# Mutants of a minibinder against 7,8-dihydroneopterin aldolase

The target was 7,8-dihydroneopterin aldolase from Bacteroidota.

Target sequence: MFTIQLNKMFFYAYHGVHKEETIVGTNFEVSVSISFDANKRVEKLSDTINYVSVYEIVKLKFATPEKLLETLAQNIAAAIYLIDNRINNIKISIAKLNAPIVNFVGEIGVTFEENY

Starting binder: NHMTQAEKNRLDGLKIARYWLLQAANQLGKHPGASEAEKVKIATDLVLNRLEHAGPGAKTKNKRKAIAVAADKINRLIADPKALIDEVERVGQ

In silico complex, binder last:
């Protein structure tokens, strides 16, 4: 079993429930891990998952504002799963890099994992 | 007494500016050993990035007017780096 990782993808986006969040936006860091069953020795591109297609799905989903990061993660996972039926696990981490919270230093995010 | 649309836009603009300054405070907090010069660069780079992205979020005339108020406030602070840092640290508390 192989795991393909797209780590530390950066997007500027307008996700959030607060009026200011949807207007001003912020930077997000996204990481995706995809596990799949190779039923043979991997030797050519069709034997693995197309990570360019995965990146384009993430990019497209981040361009559509969502109120909740949990919803965004679920929508990304659903779209990725449709690429290839050999996928058996998807893990998605989304972090909002500059949370505008008084006295808060750090990042806020969600991790979503689903087995197929 | 009703608030005019212009007064609402100005208040919204001040809230947006405060929101950007809070984001800058969050970023400064990630650099606890930063010199004053480094603080100015970190805060300035963040608020300039936010100004650059302000257009796509402004779908209505009133939102654009509010963003113009916020941008004016932020541009005045950028021109006075000590005032920028003082304000960023004040709102971050």
């Amino acid at each position: 079993m192989f795991t393909i990782q797209l780590n530390k993808m950066f997007f500027y986006a307008y996700h959030g429930v607060h009026k200011e969040e949807t207007i001003v936006g912020t930077n997000f860091e996204v990481s995706v891990s995809i596990s799949f069953d190779a039923n043979k020795r991997v030797e050519k591109l069709s034997d693995t998952i197309n990570y360019v297609s995965v990146y384009e799905i993430v990019k497209l989903k981040f361009a559509t504002p969502e109120k909740l990061l949990e919803t965004l993660a679920q929508n990304i996972a659903a779209a990725i799963y449709l690429i290839d039926n050999r996928i058996n696990n998807i893990k998605i981490s989304i972090a909002k890099l500059n949370a505008p919270i008084v006295n808060f230093v750090g990042e806020i995010g969600v991790t979503f994992e689903e087995n197929y | 007494n009703h608030m005019t649309q212009a007064e609402k836009n100005r208040l919204d603009g001040l809230k947006i500016a405060r929101y950007w300054l809070l984001q800058a405070a969050n970023q400064l907090g990630k650099h606890p050993g930063a010199s004053e010069a480094e603080k100015v660069k970190i805060a300035t780079d963040l608020v300039l990035n936010r100004l650059e992205h302000a257009g796509p979020g402004a779908k209505t005339k009133n939102k654009r007017k509010a963003i113009a108020v916020a941008a004016d406030k932020i541009n005045r602070l950028i021109a006075d780096p000590k005032a920028l840092i003082d304000e960023v640290e004040r709102v971050g508390q």

All structures and effects reported here came from computational prediction rather than measurement.

(1) K30->H altered a lysine in binder helix 1 that hydrogen-bonded to the backbone of target L97 and formed a salt bridge with target E107. As modeled, the mutation appeared to leave binding unaffected. The histidine lay against target V105 and G106, while binder P56 lost contact with target Y14. The new packing may have offset the lost polar contacts. The starting design was retained.

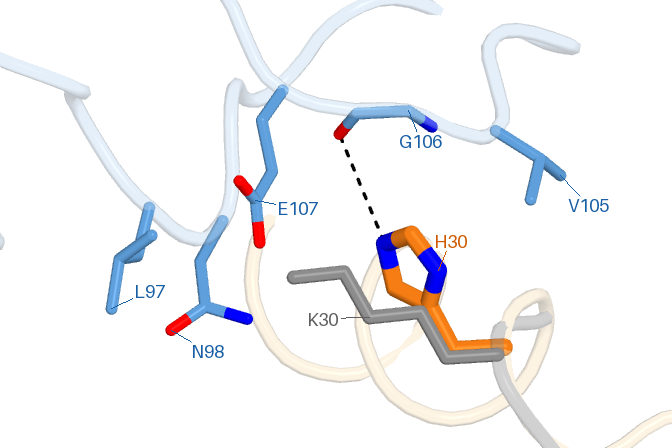
K30->H, with the old side chain in gray, the new one in orange and target L97, N98, V105, G106 and E107 in blue. Only one of the repeated predictions is pictured each time, with dashes for its possible hydrogen bonds; only those that persist from model to model count as bonds in the text.

(2) L46->K replaced a helix 2 leucine that only grazed target N98. The mutation sharply lowered predicted affinity, and the binder could no longer be placed reliably on the target. Such a marginal contact did not explain the drop, although a charge here may have disturbed the binder's own packing or its approach to the target. L46 was kept.

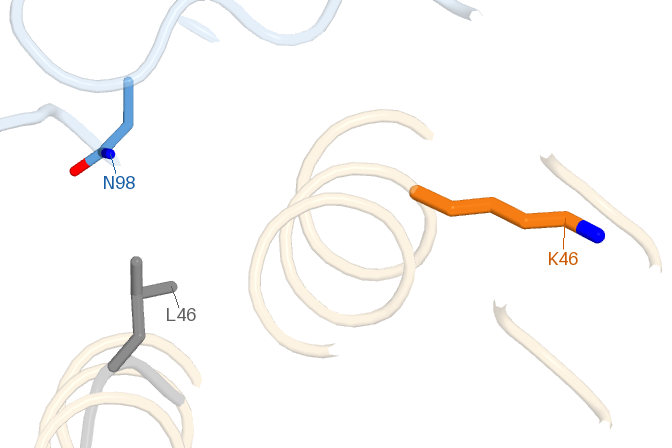
L46->K beside target N98, with the mutant superimposed on the earlier design's pose.

(3) Y19->R exchanged a helix 1 tyrosine that rested against target E20, E21, V24 and P100. Binding was expected to be far weaker than that of the best design so far. No dependable binding mode emerged, despite the two target glutamates available to pair with arginine. The position probably depended more on nonpolar contact with target V24 and P100 than on charge. The mutation was dropped.

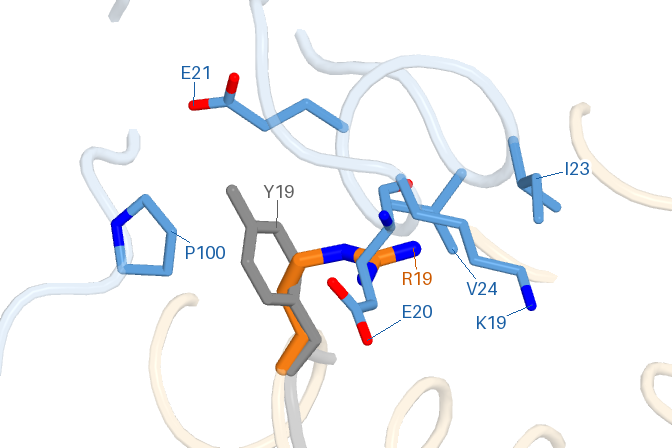
Y19->R overlaid on the earlier design's pose, with target K19, E20, E21, I23, V24 and P100.

(4) L22->F put an aromatic ring in place of a helix 1 leucine that contacted target loop residues P100 and V102. The mutant was predicted to bind much less tightly than the best design so far. Its position on the target was too uncertain for contacts to be assigned. The larger, rigid ring may not have fitted against the loop, and leucine was retained.

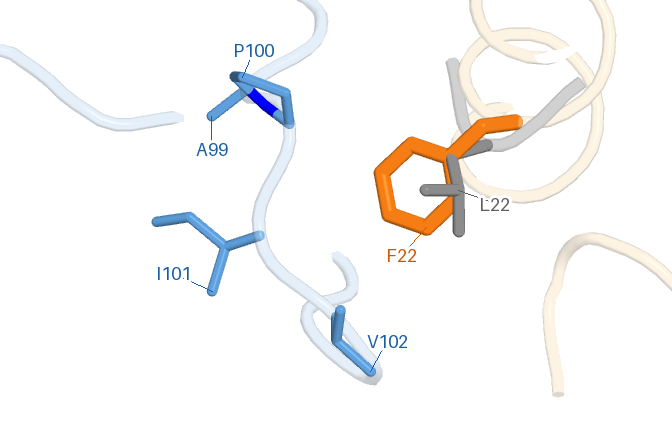
L22->F with target A99, P100, I101 and V102.

(5) Q27->R changed a helix 1 glutamine that hydrogen-bonded to target N98. In the model, binding appeared essentially unaffected. Arginine preserved that bond and also packed against N98, and binder Q23, N26 and K30 gained contacts along the same loop. However, binder R50 lost its bond to target N98, and binder P56 lost contact with target Y14. Gains and losses plausibly balanced, and Q27 stayed.

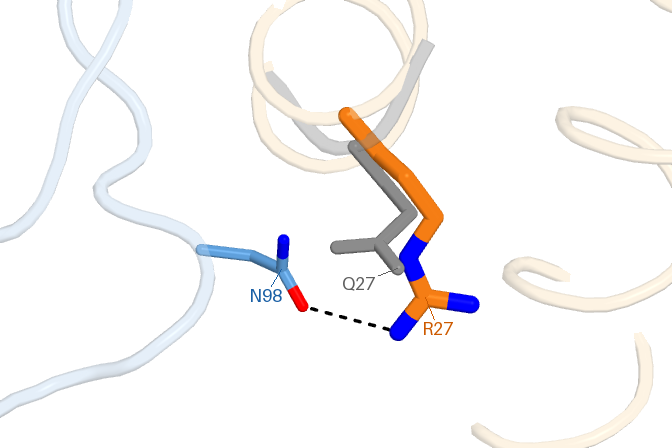
Q27->R next to target N98.

(6) Y19->V shortened the helix 1 side chain that lay against target E20, E21, V24 and P100. This mutation raised predicted affinity. Valine kept all of those contacts except E21, and binder K15 now reached target E20. Taken with the arginine mutant, this suggested that a compact nonpolar group suited the surface at target V24 and P100 better than a long or bulky one. The mutant became the best design so far.

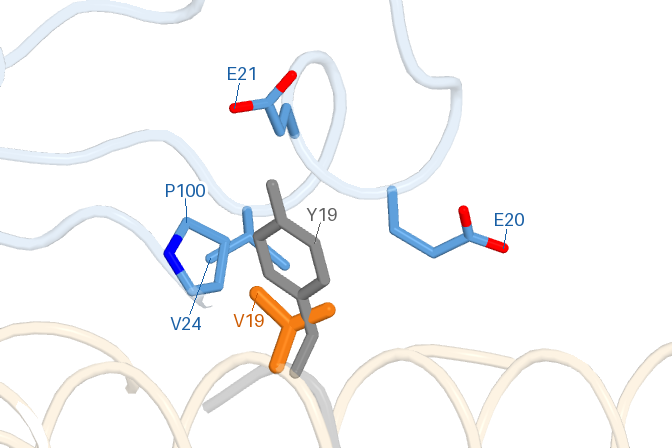
Y19->V with target E20, E21, V24 and P100.

(7) H53->N replaced a helix 2 histidine that leaned on target Y12 and hydrogen-bonded through its own backbone to target Y14. Expected binding was on par with that of the best design so far. Asparagine made both contacts, probably because the backbone bond needed no particular side chain and an amide could still reach Y12. The mutation was not carried forward.

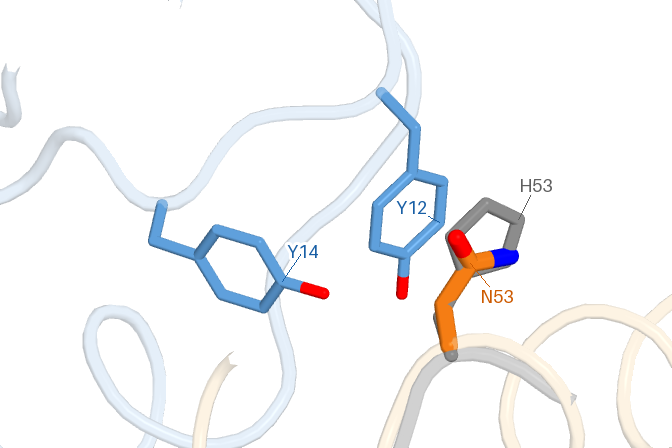
H53->N with target Y12 and Y14.

(8) K63->D reversed the charge of a helix 3 residue that touched target I23. The mutant was computed to bind more tightly than the best design so far. Aspartate formed a salt bridge with target K19, while binder V19 lost contact with target E20. The likely benefit was an opposite charge, in place of a like one, near the lysine of the target helix. D63 was carried forward with V19.

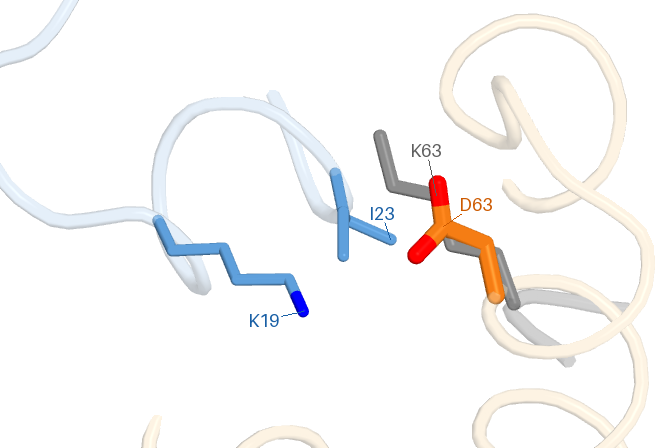
K63->D with target K19 and I23.

(9) L22->W enlarged the helix 1 residue that sat against target P100 and V102. When modeled, the mutation appeared to impair binding severely. Tryptophan retained only the contact with P100. Binder V19 came away from target P100, binder N26 lost its bond to the backbone of target G106, and binder K30 lost its salt bridge with target E107, although binder R50 gained a hydrogen bond to target Y12. As with phenylalanine, the ring was probably too bulky for close approach to the loop. L22 was kept.

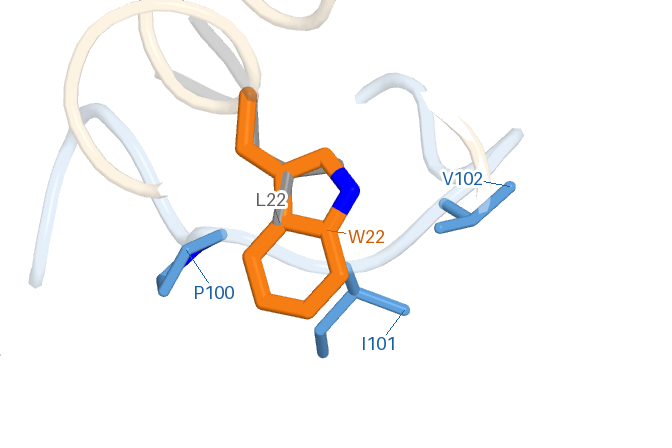
L22->W with target P100, I101 and V102.

(10) N26->L removed a helix 1 amide that packed against target N98 and hydrogen-bonded to it and to the backbone of target F104 and G106. The mutation greatly lowered predicted affinity. Leucine made only glancing contact with the loop. Binder K30 lost its links to target L97 and E107, and binder R50 traded a bond to target N98 for one to Y12. Because leucine is similar in size but has no polar group, the lost hydrogen bonds were the likely cause. N26 was retained.

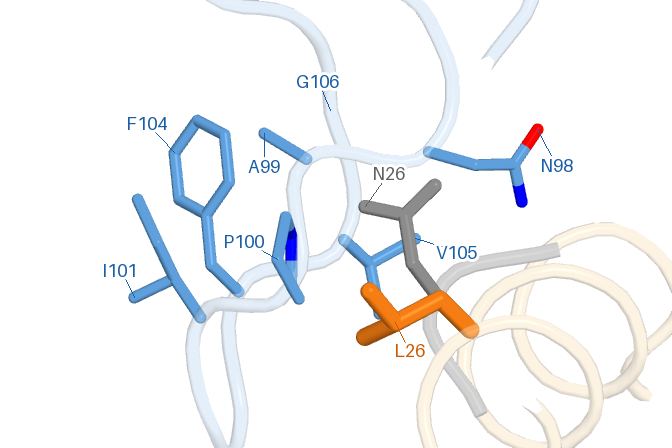
N26->L with target loop residues including N98, F104 and G106.

(11) L11->D introduced a charge at a helix 1 position with no persistent target contact. Binding was expected to match that of the best design so far. Aspartate likewise made no lasting contact, which suggested that the position lay outside the interface and could tolerate a large change in chemistry. The mutation was not adopted.

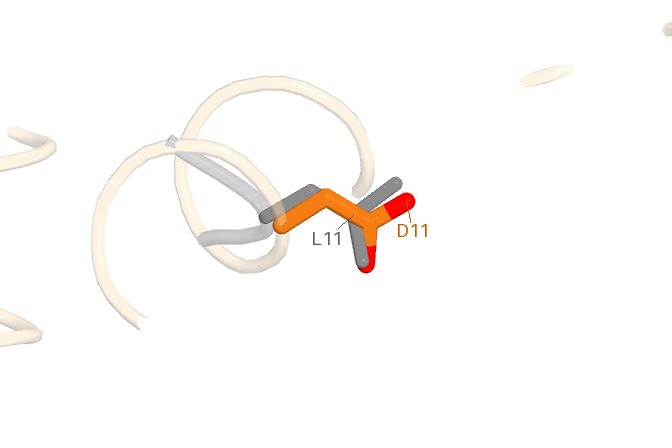
L11->D, with no target residue near enough to be drawn.

(12) D12->L replaced a helix 1 aspartate that had paired with target K19 in the starting design but now sat near the like charge of target E20. As modeled, the mutation appeared to enhance binding. Leucine packed against target K19, E20 and I23, and binder I16 and V19 both gained contact with E20. It probably relieved repulsion while covering nonpolar surface, which even lysine and glutamate offer along their carbon chains. L12 joined V19 and D63 in the best design so far.

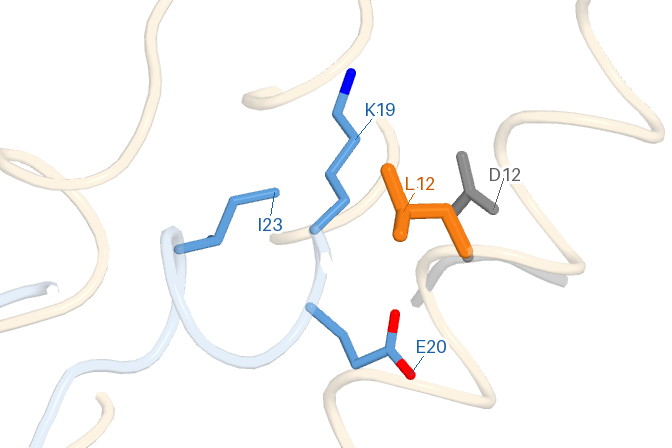
D12->L with target K19, E20 and I23.

(13) I16->L moved the branch point of a helix 1 side chain that contacted target E20, I23 and V24. The mutation left predicted affinity about the same. Leucine reached the same residues, so this part of the target helix seemed to accept either aliphatic shape. I16 remained.

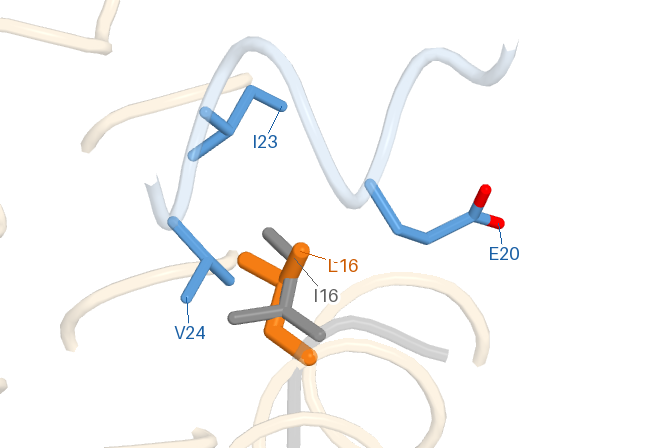
I16->L with target E20, I23 and V24.

(14) L12->K placed a positive charge where the helix 1 leucine met target K19, E20 and I23. Binding was expected to be weaker than that of the best design so far. Lysine merely brushed target E20 and I23, and the salt bridge between binder D63 and target K19 disappeared. With both aspartate and lysine ranking below leucine, nonpolar packing seemed more useful here than either charge. L12 was kept.

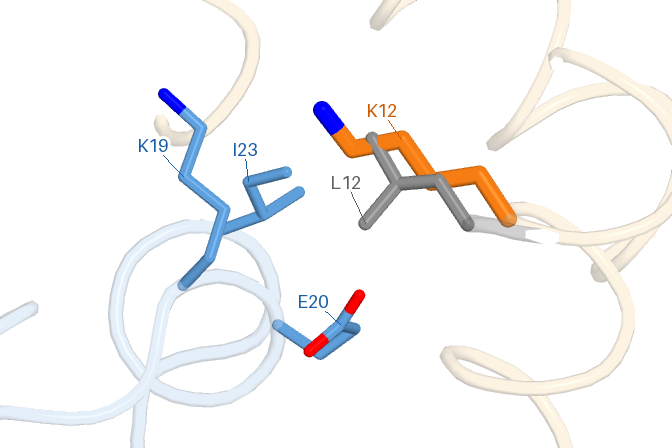
L12->K with target K19, E20 and I23.

(15) Q27->L substituted a nonpolar residue for the helix 1 glutamine that hydrogen-bonded to target N98. The mutant was predicted to bind about as tightly as the best design so far. Leucine scarcely reached N98, binder N26 lost its own bond to that residue, and binder K30 lost its bond to the backbone of target L97. These particular hydrogen bonds apparently contributed little. The mutation was set aside.

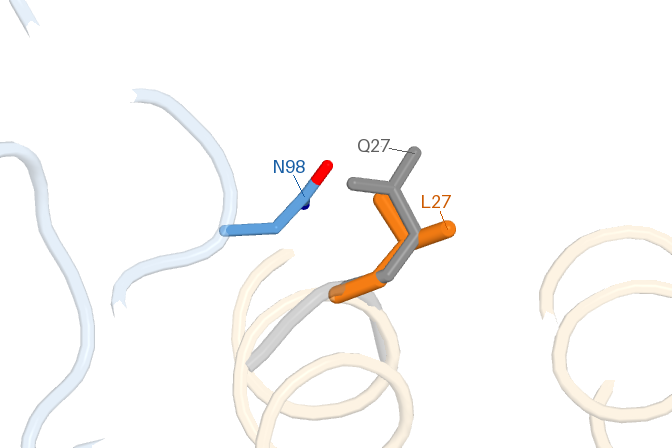
Q27->L next to target N98.

(16) Q23->N shortened a helix 1 amide that hydrogen-bonded to the backbone of target G25 and lay against target N98. In the model, the mutation appeared to impair binding. Asparagine still touched N98 but bonded to that residue's backbone instead of to G25. One methylene shorter, it probably could not span the two target segments as glutamine did. Q23 was retained.

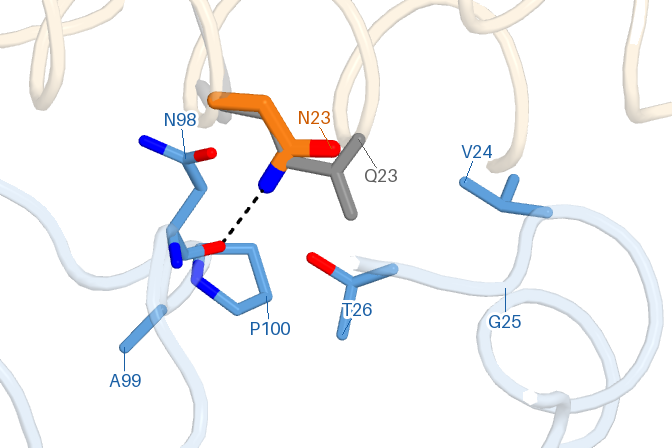
Q23->N with target V24, G25, T26, N98, A99 and P100.

(17) L22->I reshaped the helix 1 side chain that contacted target P100 and V102, without changing its size. The mutation kept predicted affinity roughly unchanged. Isoleucine held both contacts and added target I101. Binder Q23 switched its backbone partner from target G25 to N98, and binder N26 switched from target G106 to A99 and stopped packing against N98. Unlike the aromatic residues, isoleucine seemed small enough to fit. The result also implied that losing the G25 bond did not by itself explain the Q23->N outcome. L22 stayed.

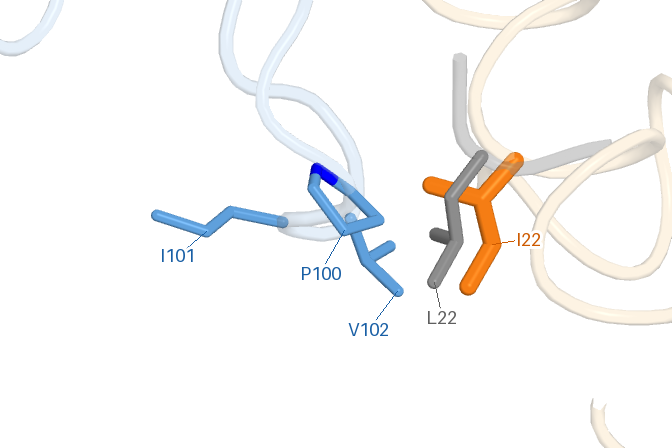
L22->I with target P100, I101 and V102.

(18) L46->P put proline into helix 2, where leucine made only faint contact with target N98. Expected binding was on par with that of the best design so far. Proline had no sustained target contact. Binder N26 lost its bond to target N98 but gained contacts with A99 and V105, and binder K30 bonded to N98. Binder L12 and W20 lost contact with target E20 and V24, respectively. Although proline often disrupts helices, it was tolerated, suggesting that the L46->K result reflected the added lysine more than the missing leucine. The mutation was not kept.

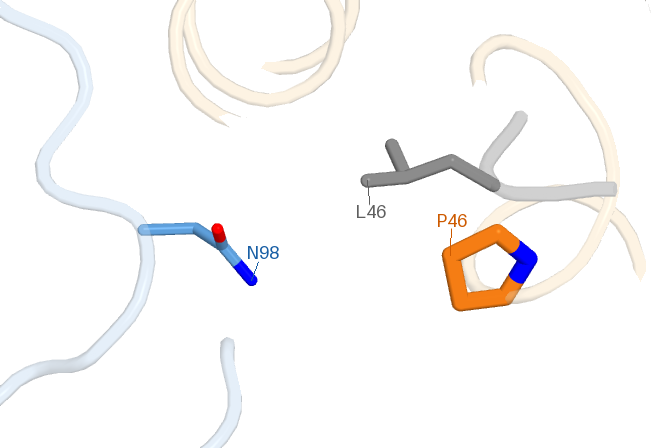
L46->P beside target N98.

The best design overall carried D12->L/Y19->V/K63->D. It was predicted to bind far better than the starting design, and its interface was modeled with confidence.

Final binder: NHMTQAEKNRLLGLKIARVWLLQAANQLGKHPGASEAEKVKIATDLVLNRLEHAGPGAKTKNDRKAIAVAADKINRLIADPKALIDEVERVGQ

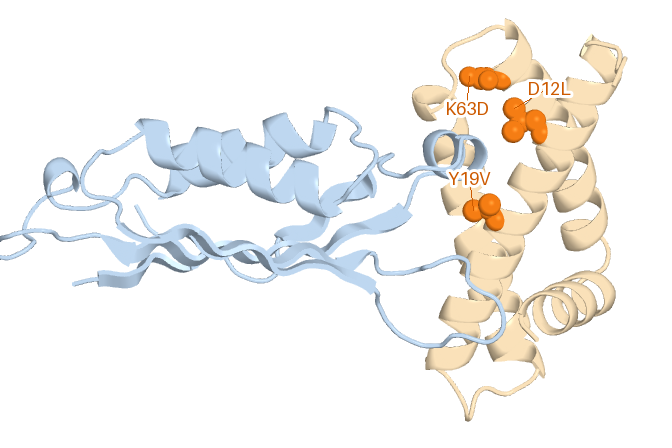
The final complex, with the target in pale blue, the binder in pale orange and the side chains changed by D12->L/Y19->V/K63->D as orange spheres.

The predictions favored a binder whose first helix spanned two target surfaces, the helix at K19 to V24 and the loop from L97 to G106. Against the target helix, they favored aliphatic binder residues: leucine at 12, isoleucine or leucine at 16, and a compact valine at 19. They also favored aspartate at binder position 63, opposite target K19.

Along the target loop, they favored leucine or isoleucine at binder position 22 against target P100 and V102, glutamine over asparagine at 23, and asparagine at 26 to hydrogen-bond with the loop backbone. Binder positions 11, 27, 30 and 53 tolerated the replacements tried. Binder K15, W20, R50, P56, I67 and G92 also contacted the target but were not varied, so their requirements remained unknown. The binder residues to avoid, by these predictions, were either charge at 12, arginine or tyrosine at 19, aromatic rings at 22, leucine at 26, and lysine at 46 or 63.